# Reshaping a minibinder for an ASCH domain protein

The starting design was a helical minibinder of 88 residues, modelled with its second helix lying across a helix and an adjoining loop of its target, an ASCH domain-containing protein from Actinomycetes. Every structure here, and every verdict on whether binding rose, fell or held, came from computation rather than measurement.

Target sequence: MWPRVDGMRALELGTPGGLRDKLNSLVLAGRKTATTGLLAEYVEETEGLEFAGERLALLDDDGRSVAVIEVTGVEVTSFAGVTWEHAAAEGEGDASLEEWRAGHRRFWEREGTPVEDGTAVVCLAFRVVRAS

Starting binder: GLSLEEQIDAMVKAEVAKIPDGMPPKDLHNLLKLIAVQIKRNLASQGALGDDPEEHQKLVDEIFEQLKVETKKKIARNRKKNGLSPDN

Backbone model:
């Protein structure tokens, strides 16, 4: 079961040590309104997928909430099936879907969880409700 | 309106239709478990269920079995439609 903060499931973007802070800053600036996770990460989560209207605690490296977000959409698709609309909404500066795919393959490879075209991913869309 | 069983059947078919083709077996298994929880949650939010958590879990398990059956049917239908001819 994933961490809970103030009764909300946690959202932990990227990895600690710099990247998480950068991604959180994009969320707080309103530039990042989506994220992509691996379906395999949900094996330990007893409450299932996020759902529209669910509030999540956006965490920093120390496990403190820096914002409350509200999920606006959830979709499971293949890695190859991620749309440019979703990839652009991640706000990470990719100029194309090809750049987004290359960057995410490198990220997951470094994490020891390499992906294939058919790998299931969870596409979350969200908005900031309040900064902490 | 629809009975609970008819609602579940409709929801199962709708969700299975949305599953991407070619999903690795481990991902598919995990996805079906997550969909079962989602369907139960949707039914509860519509007021279609009582309040007993043990009955909710039993329903999740039953929906999961129905999802597996429907997914196998979908895979079988796709193979027939995609039919492979031997070299002629």
């Amino acid at each position: 079961m994933w961490p809970r903060v103030d009764g909300m499931r946690a959202l932990e973007l990227g990895t600690p040590g710099g990247l998480r802070d950068k991604l959180n800053s994009l969320v707080l600036a309103g530039r990042k309104t989506a994220t992509t996770g691996l379906l395999a990460e949900y094996v330990e989560e007893t409450e299932g997928l996020e759902f529209a209207g669910e509030r999540l605690a956006l965490l920093d490296d120390d496990g403190r909430s820096v914002a409350v977000i509200e999920v606006t959409g959830v979709e499971v698709t293949s890695f190859a099936g991620v749309t440019w609309e979703h990839a652009a909404a991640e706000g990470e500066g990719d100029a194309s879907l090809e750049e987004w795919r290359a960057g995410h393959r490198r990220f997951w490879e470094r994490e020891g969880t390499p992906v294939e075209d058919g790998t299931a991913v969870v596409c979350l869309a969200f908005r900031v409700v309040r900064a902490s | 309106g629809l009975s609970l069983e008819e609602q579940i059947d409709a929801m199962v078919k709708a969700e299975v239709a949305k599953i991407p083709d070619g999903m690795p077996p481990k991902d598919l298994h995990n996805l079906l478990k997550l969909i079962a929880v989602q369907i139960k949650r949707n039914l509860a939010s519509q007021g279609a269920l009582g309040d007993d958590p043990e009955e909710h879990q039993k329903l999740v398990d039953e929906i999961f079995e129905q999802l597996k059956v429907e997914t196998k049917k979908k895979i079988a239908r796709n193979r027939k439609k995609n039919g492979l001819s031997p070299d002629n």

Along the binder's second helix, Asp27 hydrogen-bonded to the backbone of target Ala120. Leu31 rested on target Leu39 and Val76, Leu34 on target Leu39, Tyr42, Gly48 and Leu49, and Val37 on target Glu47 and Gly48. Arg41 lay against the target's Phe51 and hydrogen-bonded to the backbone of its Glu47 and Leu49, close to the like charge of its Arg9. In the binder's preceding loop, Pro20, Met23 and Pro24 met target Thr77, Ala120 and Gly118, respectively.

## Trial 1: D27T, N30I, L31V, V37K

With D27T, N30I, L31V and V37K in the binder, computed binding went down sharply from the start, and no reliable pose emerged. Threonine may have missed Asp27's hydrogen bond to target Ala120, while valine offered less reach than Leu31 toward target Leu39 and Val76. No single substitution could be blamed.

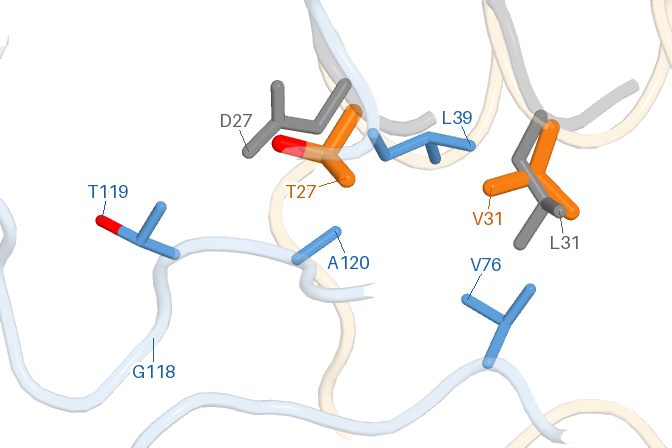
D27T and L31V near target Leu39, Val76 and Ala120, with old side chains gray, new ones orange and target residues blue. Dashes in these pictures mark polar contacts in a single prediction; the text goes by what most predictions agree on, which may be fewer bonds.

## Trial 2: D27T, R41A

Pairing D27T with R41A gave a large predicted loss and left the binder's placement uncertain. Alanine has no side-chain donors to replace Arg41's hydrogen bonds to the target loop, and little surface to lay on target Phe51, though D27T may also have contributed.

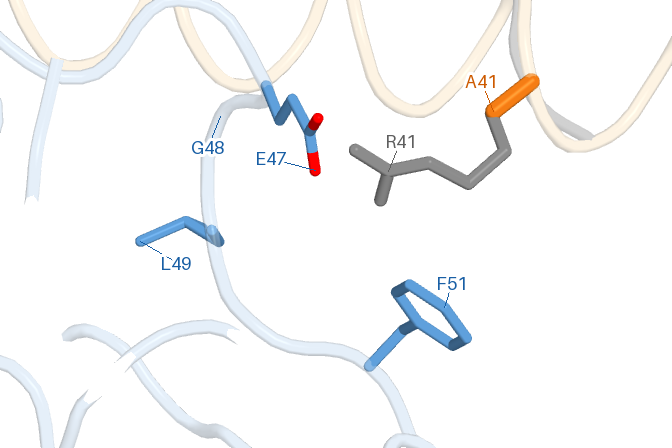
R41A, laid onto the earlier pose, beside target Glu47, Leu49 and Phe51.

## Trial 3: D27S, R41Y

D27S and R41Y came out far behind the start in the prediction, without a convincing pose. Tyrosine could in principle stack on target Phe51, but its hydroxyl was probably a poor replacement for arginine's branched, hydrogen-donating tip. Serine also shortened the side chain facing target Ala120.

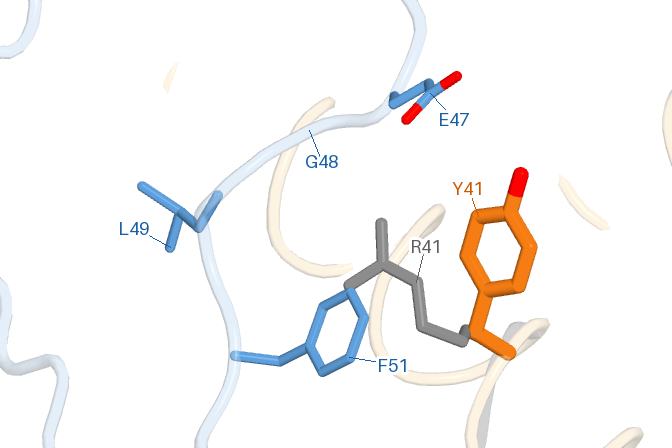
R41Y, laid onto the earlier pose, near target Glu47, Leu49 and Phe51.

## Trial 4: N42K, S45A

N42K with S45A brought a predicted gain, making this the best design so far. Neither old residue had touched the target steadily, whereas both new ones leaned on target Phe51. Lysine's hydrocarbon stem and alanine's methyl group plausibly suited that aromatic ring, although their contributions were not separated.

Binder Gln38 also gained contact with target Leu49 and a hydrogen bond to the backbone of target Glu50, and binder Pro20 reached target Val76. In exchange, binder Met23, Pro24 and Asp27 loosened their hold around target Gly118 and Ala120.

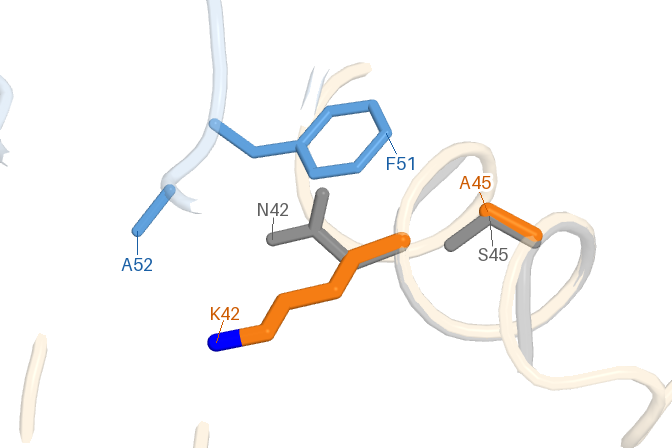
N42K and S45A beside target Phe51 and Ala52, with the old binder laid onto the new pose.

## Trial 5: M23Y, L34R, Q38F, A45F

Added to that design, M23Y, L34R, Q38F and A45F sent computed binding far down. No dependable pose was found. Arginine put a charge where Leu34 had met a largely nonpolar target patch, and phenylalanine could not supply Gln38's hydrogen bond to target Glu50. Either might have been costly.

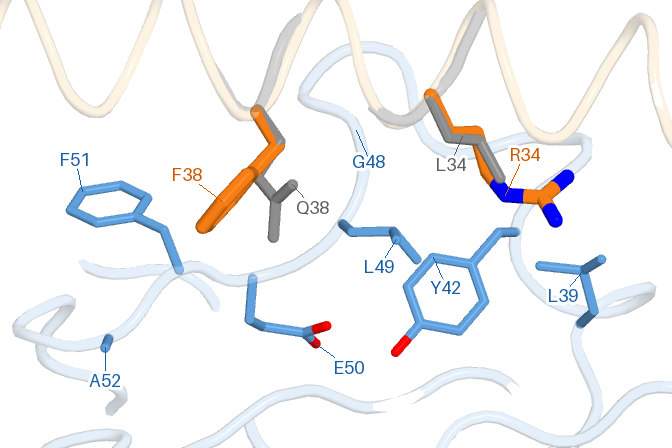
L34R and Q38F, laid onto the earlier pose, among target Leu39, Tyr42, Leu49 and Glu50.

## Trial 6: D27I, N30D, V69P, R79K

The variant with D27I, N30D, V69P and R79K came out far ahead in the prediction and became the best design so far, with N42K and S45A retained. Binder Asp30 settled against target Val43, where Asn30 had made no steady contact. Ile27 only grazed target Leu39 and Ala120, though it may have suited those nonpolar neighbors better than aspartate.

Binder Leu34 also reached target Val43, and Arg41 gained a hydrogen bond to the backbone of target Leu49 while leaving target Glu47. Binder Pro20 left target Thr77. Positions 69 and 79, in the binder's third helix, had no steady target contact before or after, although proline can bend a helix. These modest contact changes did not fully explain so large a gain.

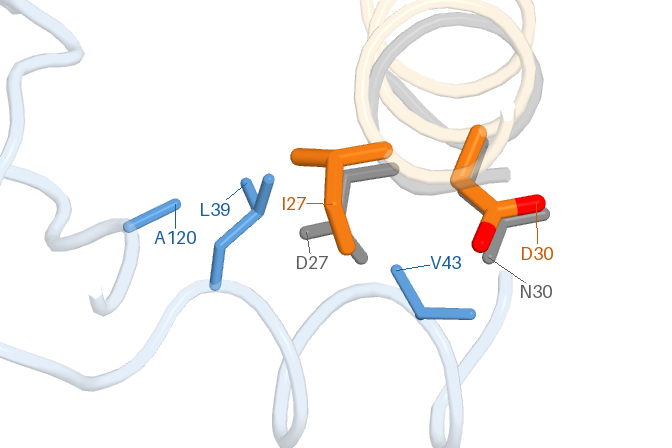
D27I and N30D with target Leu39, Val43 and Ala120.

## Trial 7: D30F, L34Y

A large predicted loss followed D30F and L34Y, and the binder could not be placed with confidence. Asp30 and Leu34 had both touched target Val43, so aromatic rings on these neighboring helical turns may have crowded the same patch.

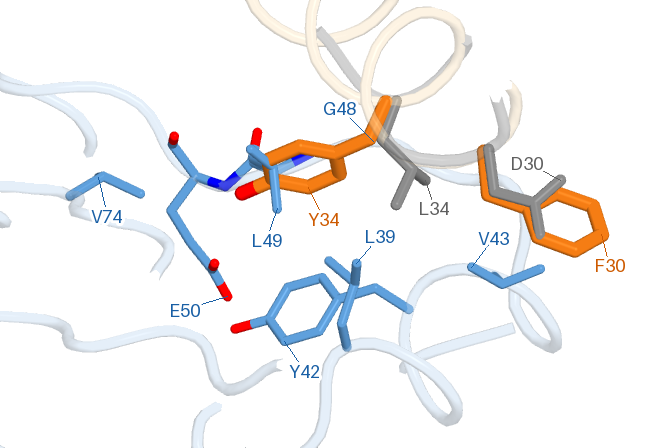
D30F and L34Y, laid onto the earlier pose, near target Leu39, Tyr42 and Val43.

## Trial 8: K18E, L31G, R41F, A45T

K18E, L31G, R41F and A45T fell far behind the best design so far in the prediction, with no clear pose. In that design, binder Lys18 hydrogen-bonded to the backbone of target Val74, and Arg41 formed a salt bridge with target Glu54. Neither replacement could do the same. Glycine also removed Leu31's nonpolar side chain and may have weakened the helix.

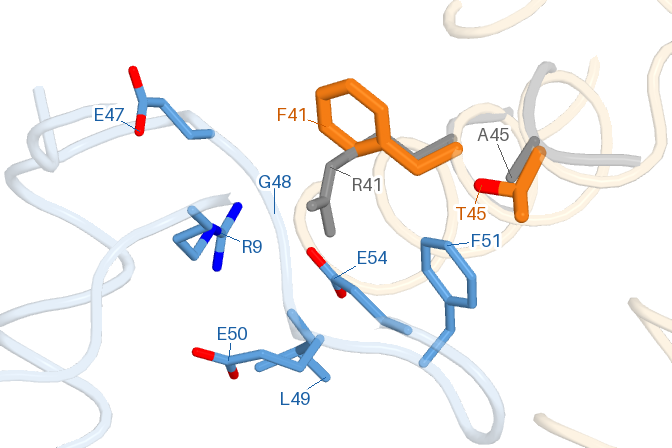
R41F and A45T, laid onto the earlier pose, by target Leu49, Phe51 and Glu54.

## Trial 9: L34V, Q38I

Computed binding dropped steeply with L34V and Q38I, leaving the pose in doubt. Valine shortened Leu34's reach across the target helix and loop, and isoleucine lacked the amide that Gln38 had offered to target Glu50. Both new residues also branch next to the backbone, which helices tend to disfavor.

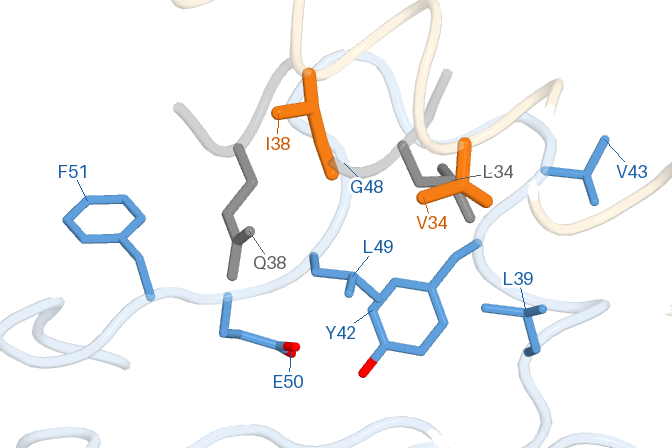
L34V and Q38I with target Tyr42, Val43, Leu49 and Glu50.

## Trial 10: D30E, L34I

D30E and L34I produced a predicted loss, and the binder adopted a different pose. Glu30 gave up target Val43 and merely brushed target Leu39 and Ala120. Ile34 kept target Leu39, Tyr42 and Val43 but lost the loop's Gly48 and Leu49, suggesting that leucine's shape helped it span helix and loop.

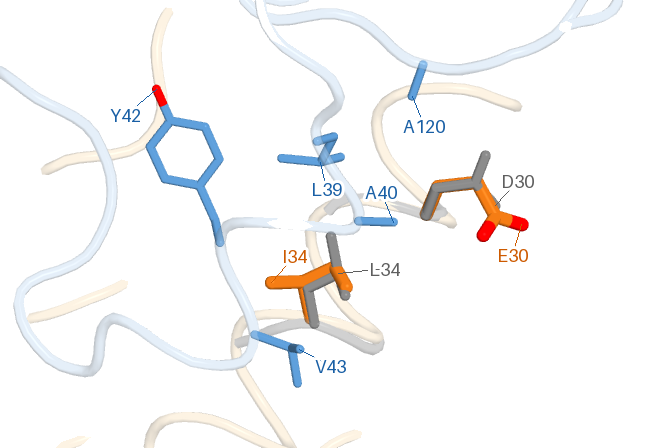
D30E and L34I near target Leu39, Tyr42 and Val43, with the old binder laid onto the new pose.

## Trial 11: D30N, Q38R

With D30N and Q38R, the design came out far behind in the prediction and had no trustworthy pose. Asparagine removed the charge from the residue touching target Val43. Arginine can donate hydrogen bonds, but may have been too long for Gln38's place against target Leu49, Glu50 and Phe51.

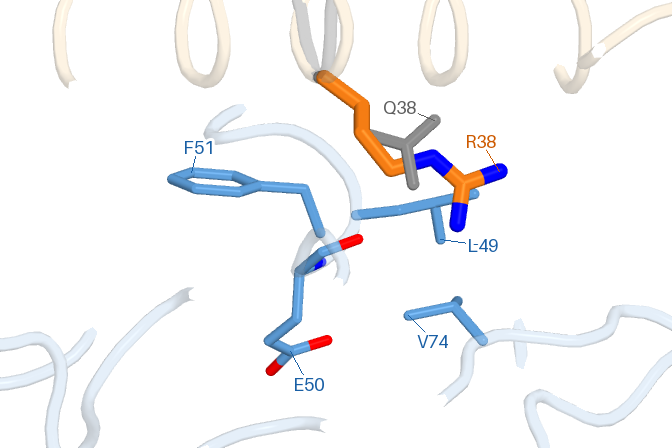
Q38R, laid onto the earlier pose, beside target Leu49, Glu50 and Phe51.

## Trial 12: I27L, D30F, L34M, A45W

Combining I27L, D30F, L34M and A45W caused a large predicted loss, with no well-defined arrangement. Bulky rings replaced the small residues facing target Val43 and Phe51, and flexible methionine replaced Leu34. The added nonpolar surface may simply have had the wrong shape for these sites.

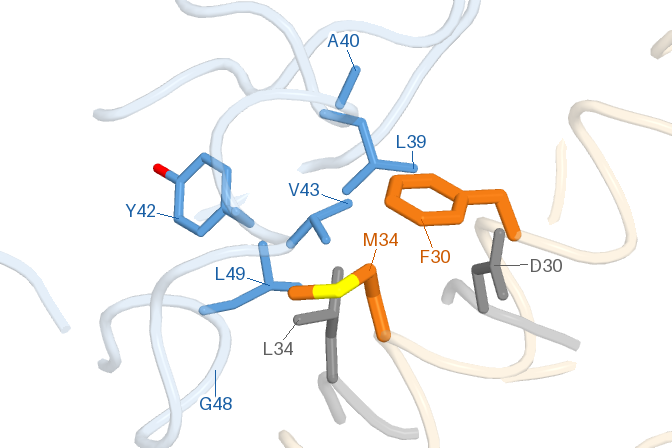
D30F and L34M among target Leu39, Tyr42, Val43 and Leu49.

## Trial 13: K18E, D30Y, L34W, R41Y

K18E, D30Y, L34W and R41Y drove computed binding far down, and the pose was unresolved. Large aromatics may have overfilled the space around target Val43, while the binder also gave up the positive side chains that had engaged target Val74 and Glu54.

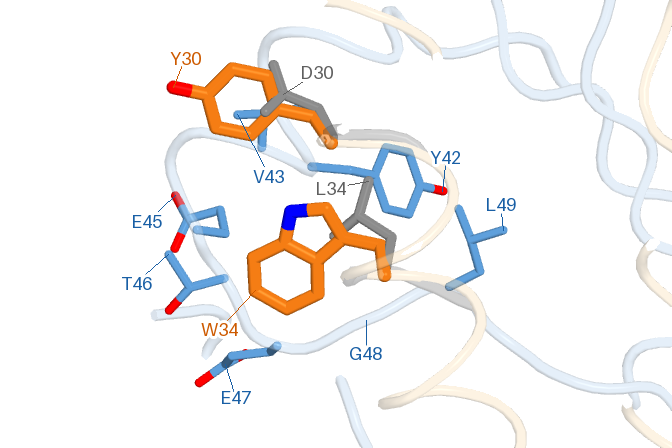
D30Y and L34W, laid onto the earlier pose, near target Tyr42, Val43 and Gly48.

## Trial 14: K18R, L34I

For K18R with L34I, the predicted loss was large, and the pose shifted. Arg18 hydrogen-bonded to the backbone of target Leu49 instead of Val74, near the like charge of target Arg9. Ile34 again missed target Gly48 and Leu49. Binder Leu31 lost target Val76, binder Val37 lost target Gly48, and binder Gln38 lost its hydrogen bond, so two chemically mild substitutions disturbed much of the interface.

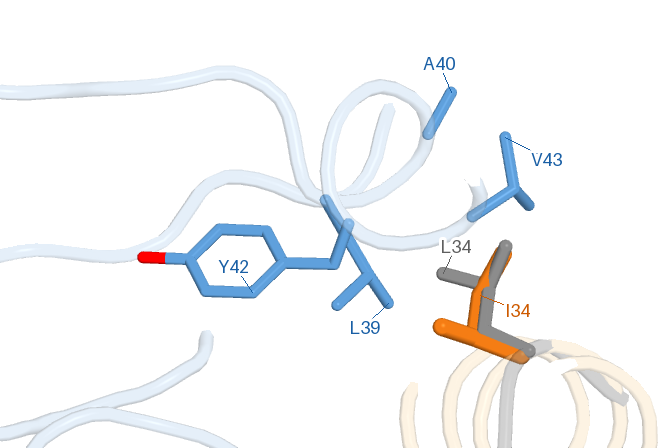
L34I by target Leu39, Tyr42 and Val43, with the old binder laid onto the new pose.

## Trial 15: P20L, V37R, R41Y, A45E

The prediction put P20L, V37R, R41Y and A45E far behind, without a credible pose. Long, charged side chains replaced Val37 and Ala45, which had sat against target Gly48 and Phe51. Tyrosine could not keep Arg41's salt bridge, and leucine may have loosened the binder loop beside target Val76.

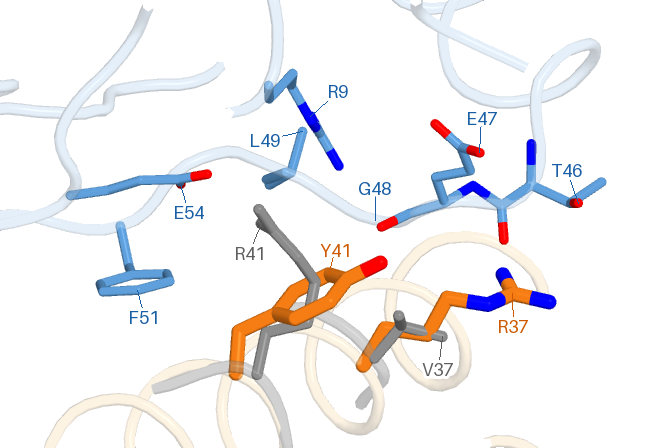
V37R and R41Y, laid onto the earlier pose, near target Glu47, Gly48, Phe51 and Glu54.

## Trial 16: D30E, R41K

D30E and R41K lowered computed binding greatly, and no pose could be relied on. Both charges were preserved, which pointed toward geometry. Glutamate lengthened the side chain at target Val43, and lysine may have been unable to engage the target's Leu49 backbone and Glu54 together, as arginine had.

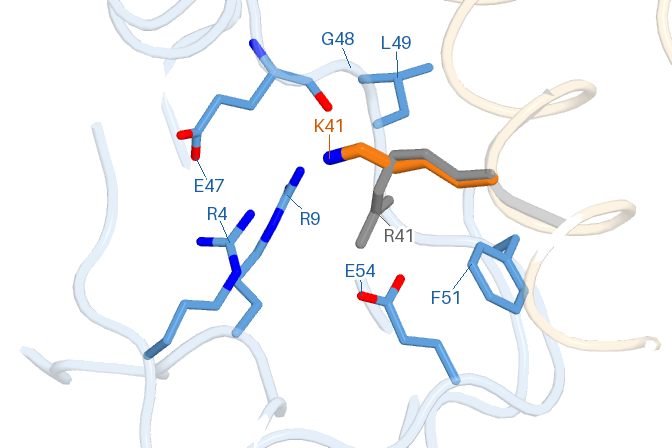
R41K, laid onto the earlier pose, with target Arg9, Leu49, Phe51 and Glu54.

## Trial 17: I27V, R41A

I27V together with R41A led to a large predicted loss and an uncertain placement. Ile27 had only skimmed the target, so the likelier cause was removing Arg41's hydrogen bond, salt bridge and contact with target Phe51.

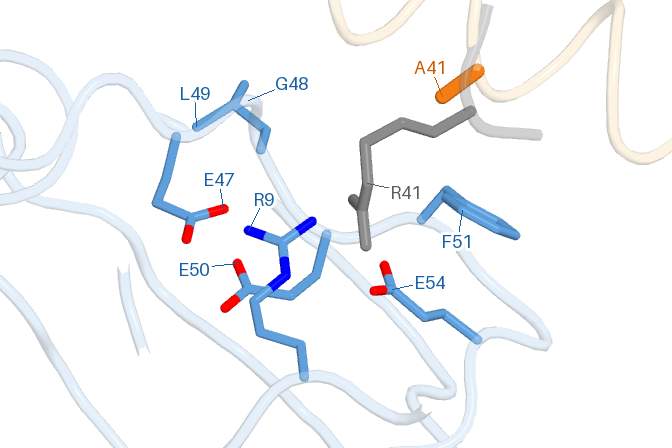
R41A beside target Leu49, Phe51 and Glu54.

## Trial 18: I27D, K42N

I27D and K42N, both returns to starting residues, came out far behind in the prediction. The pose shifted and early contacts reappeared, including Asp27's hydrogen bond to target Ala120. Meanwhile Asn42 let go of target Phe51, binder Asp30 and Leu34 lost target Val43, and binder Gln38 lost target Leu49. The recovered contacts apparently did not make up for those surrendered.

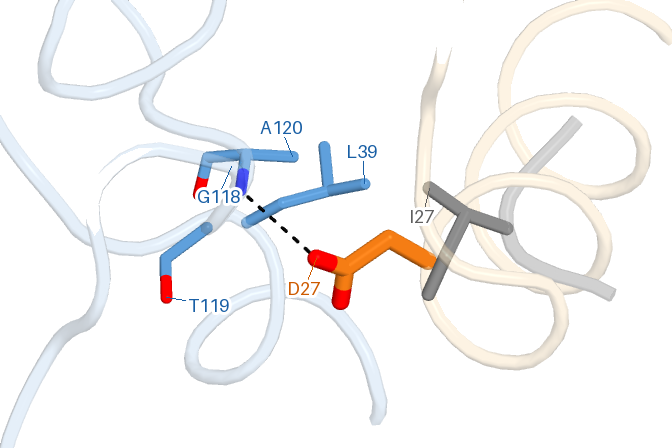
I27D near target Leu39, Gly118 and Ala120.

## Trial 19: V37Y, K42V

Computed binding went down with V37Y and K42V. Tyr37 lay against target Thr46 instead of Glu47 and Gly48, while Val42 still touched target Phe51. The ring may have been too large for Val37's seat on the loop, though K42V could have shared the cost.

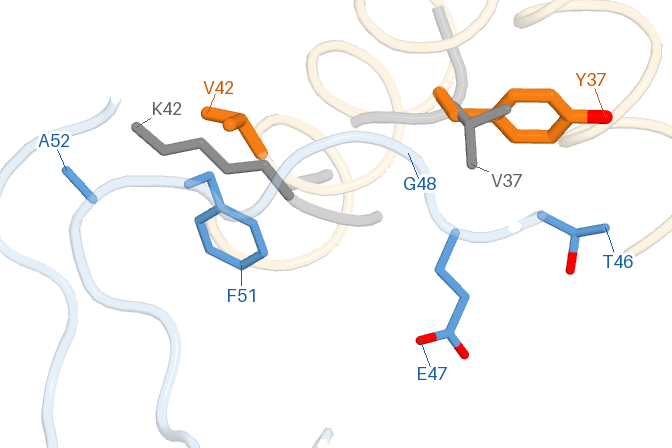
V37Y and K42V with target Thr46, Glu47, Gly48 and Phe51.

## The final design

The best design overall came from trial 6 and carried D27I, N30D, N42K, S45A, V69P and R79K. It came out far ahead of the start in the prediction, with a confidently modelled interface.

Final binder: GLSLEEQIDAMVKAEVAKIPDGMPPKILHDLLKLIAVQIKRKLAAQGALGDDPEEHQKLVDEIFEQLKPETKKKIARNKKKNGLSPDN

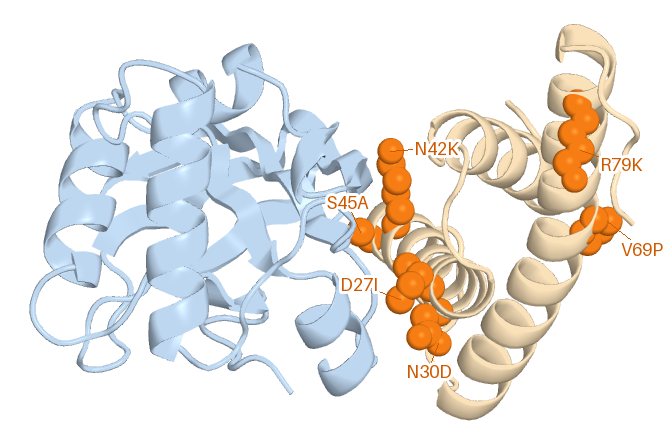
The final complex, with the target pale blue, the binder pale orange and side chains that differ from the start as orange spheres.

## What this target wants from a binder

The predictions favored a binder helix spanning the target's nonpolar Leu39, Tyr42 and Val43 and its loop from Glu47 to Phe51. Because substitutions always came in groups, preferences at single positions remain inferences.

On the binder, the favored nonpolar residues were Leu31 against target Leu39 and Val76, Leu34 bridging the target's helix and loop, and a compact Val37 over target Gly48. A short Asp30 met target Val43, while Lys42's stem and a small Ala45 covered target Phe51.

The favored polar contacts largely used the target's exposed backbone: binder Lys18 to target Val74, binder Gln38 to target Glu50, and binder Arg41 to target Leu49, with an added salt bridge to target Glu54.

The predictions argued against replacing binder Leu34 or Arg41, even with close relatives, and against giving up Gln38, putting aromatic bulk at binder positions 30, 37 or 45, or trading the target's Val43 and Phe51 contacts for a hold near its Ala120. Side-chain shape and hydrogen-bond geometry appeared to matter even when charge and hydrophobicity stayed the same.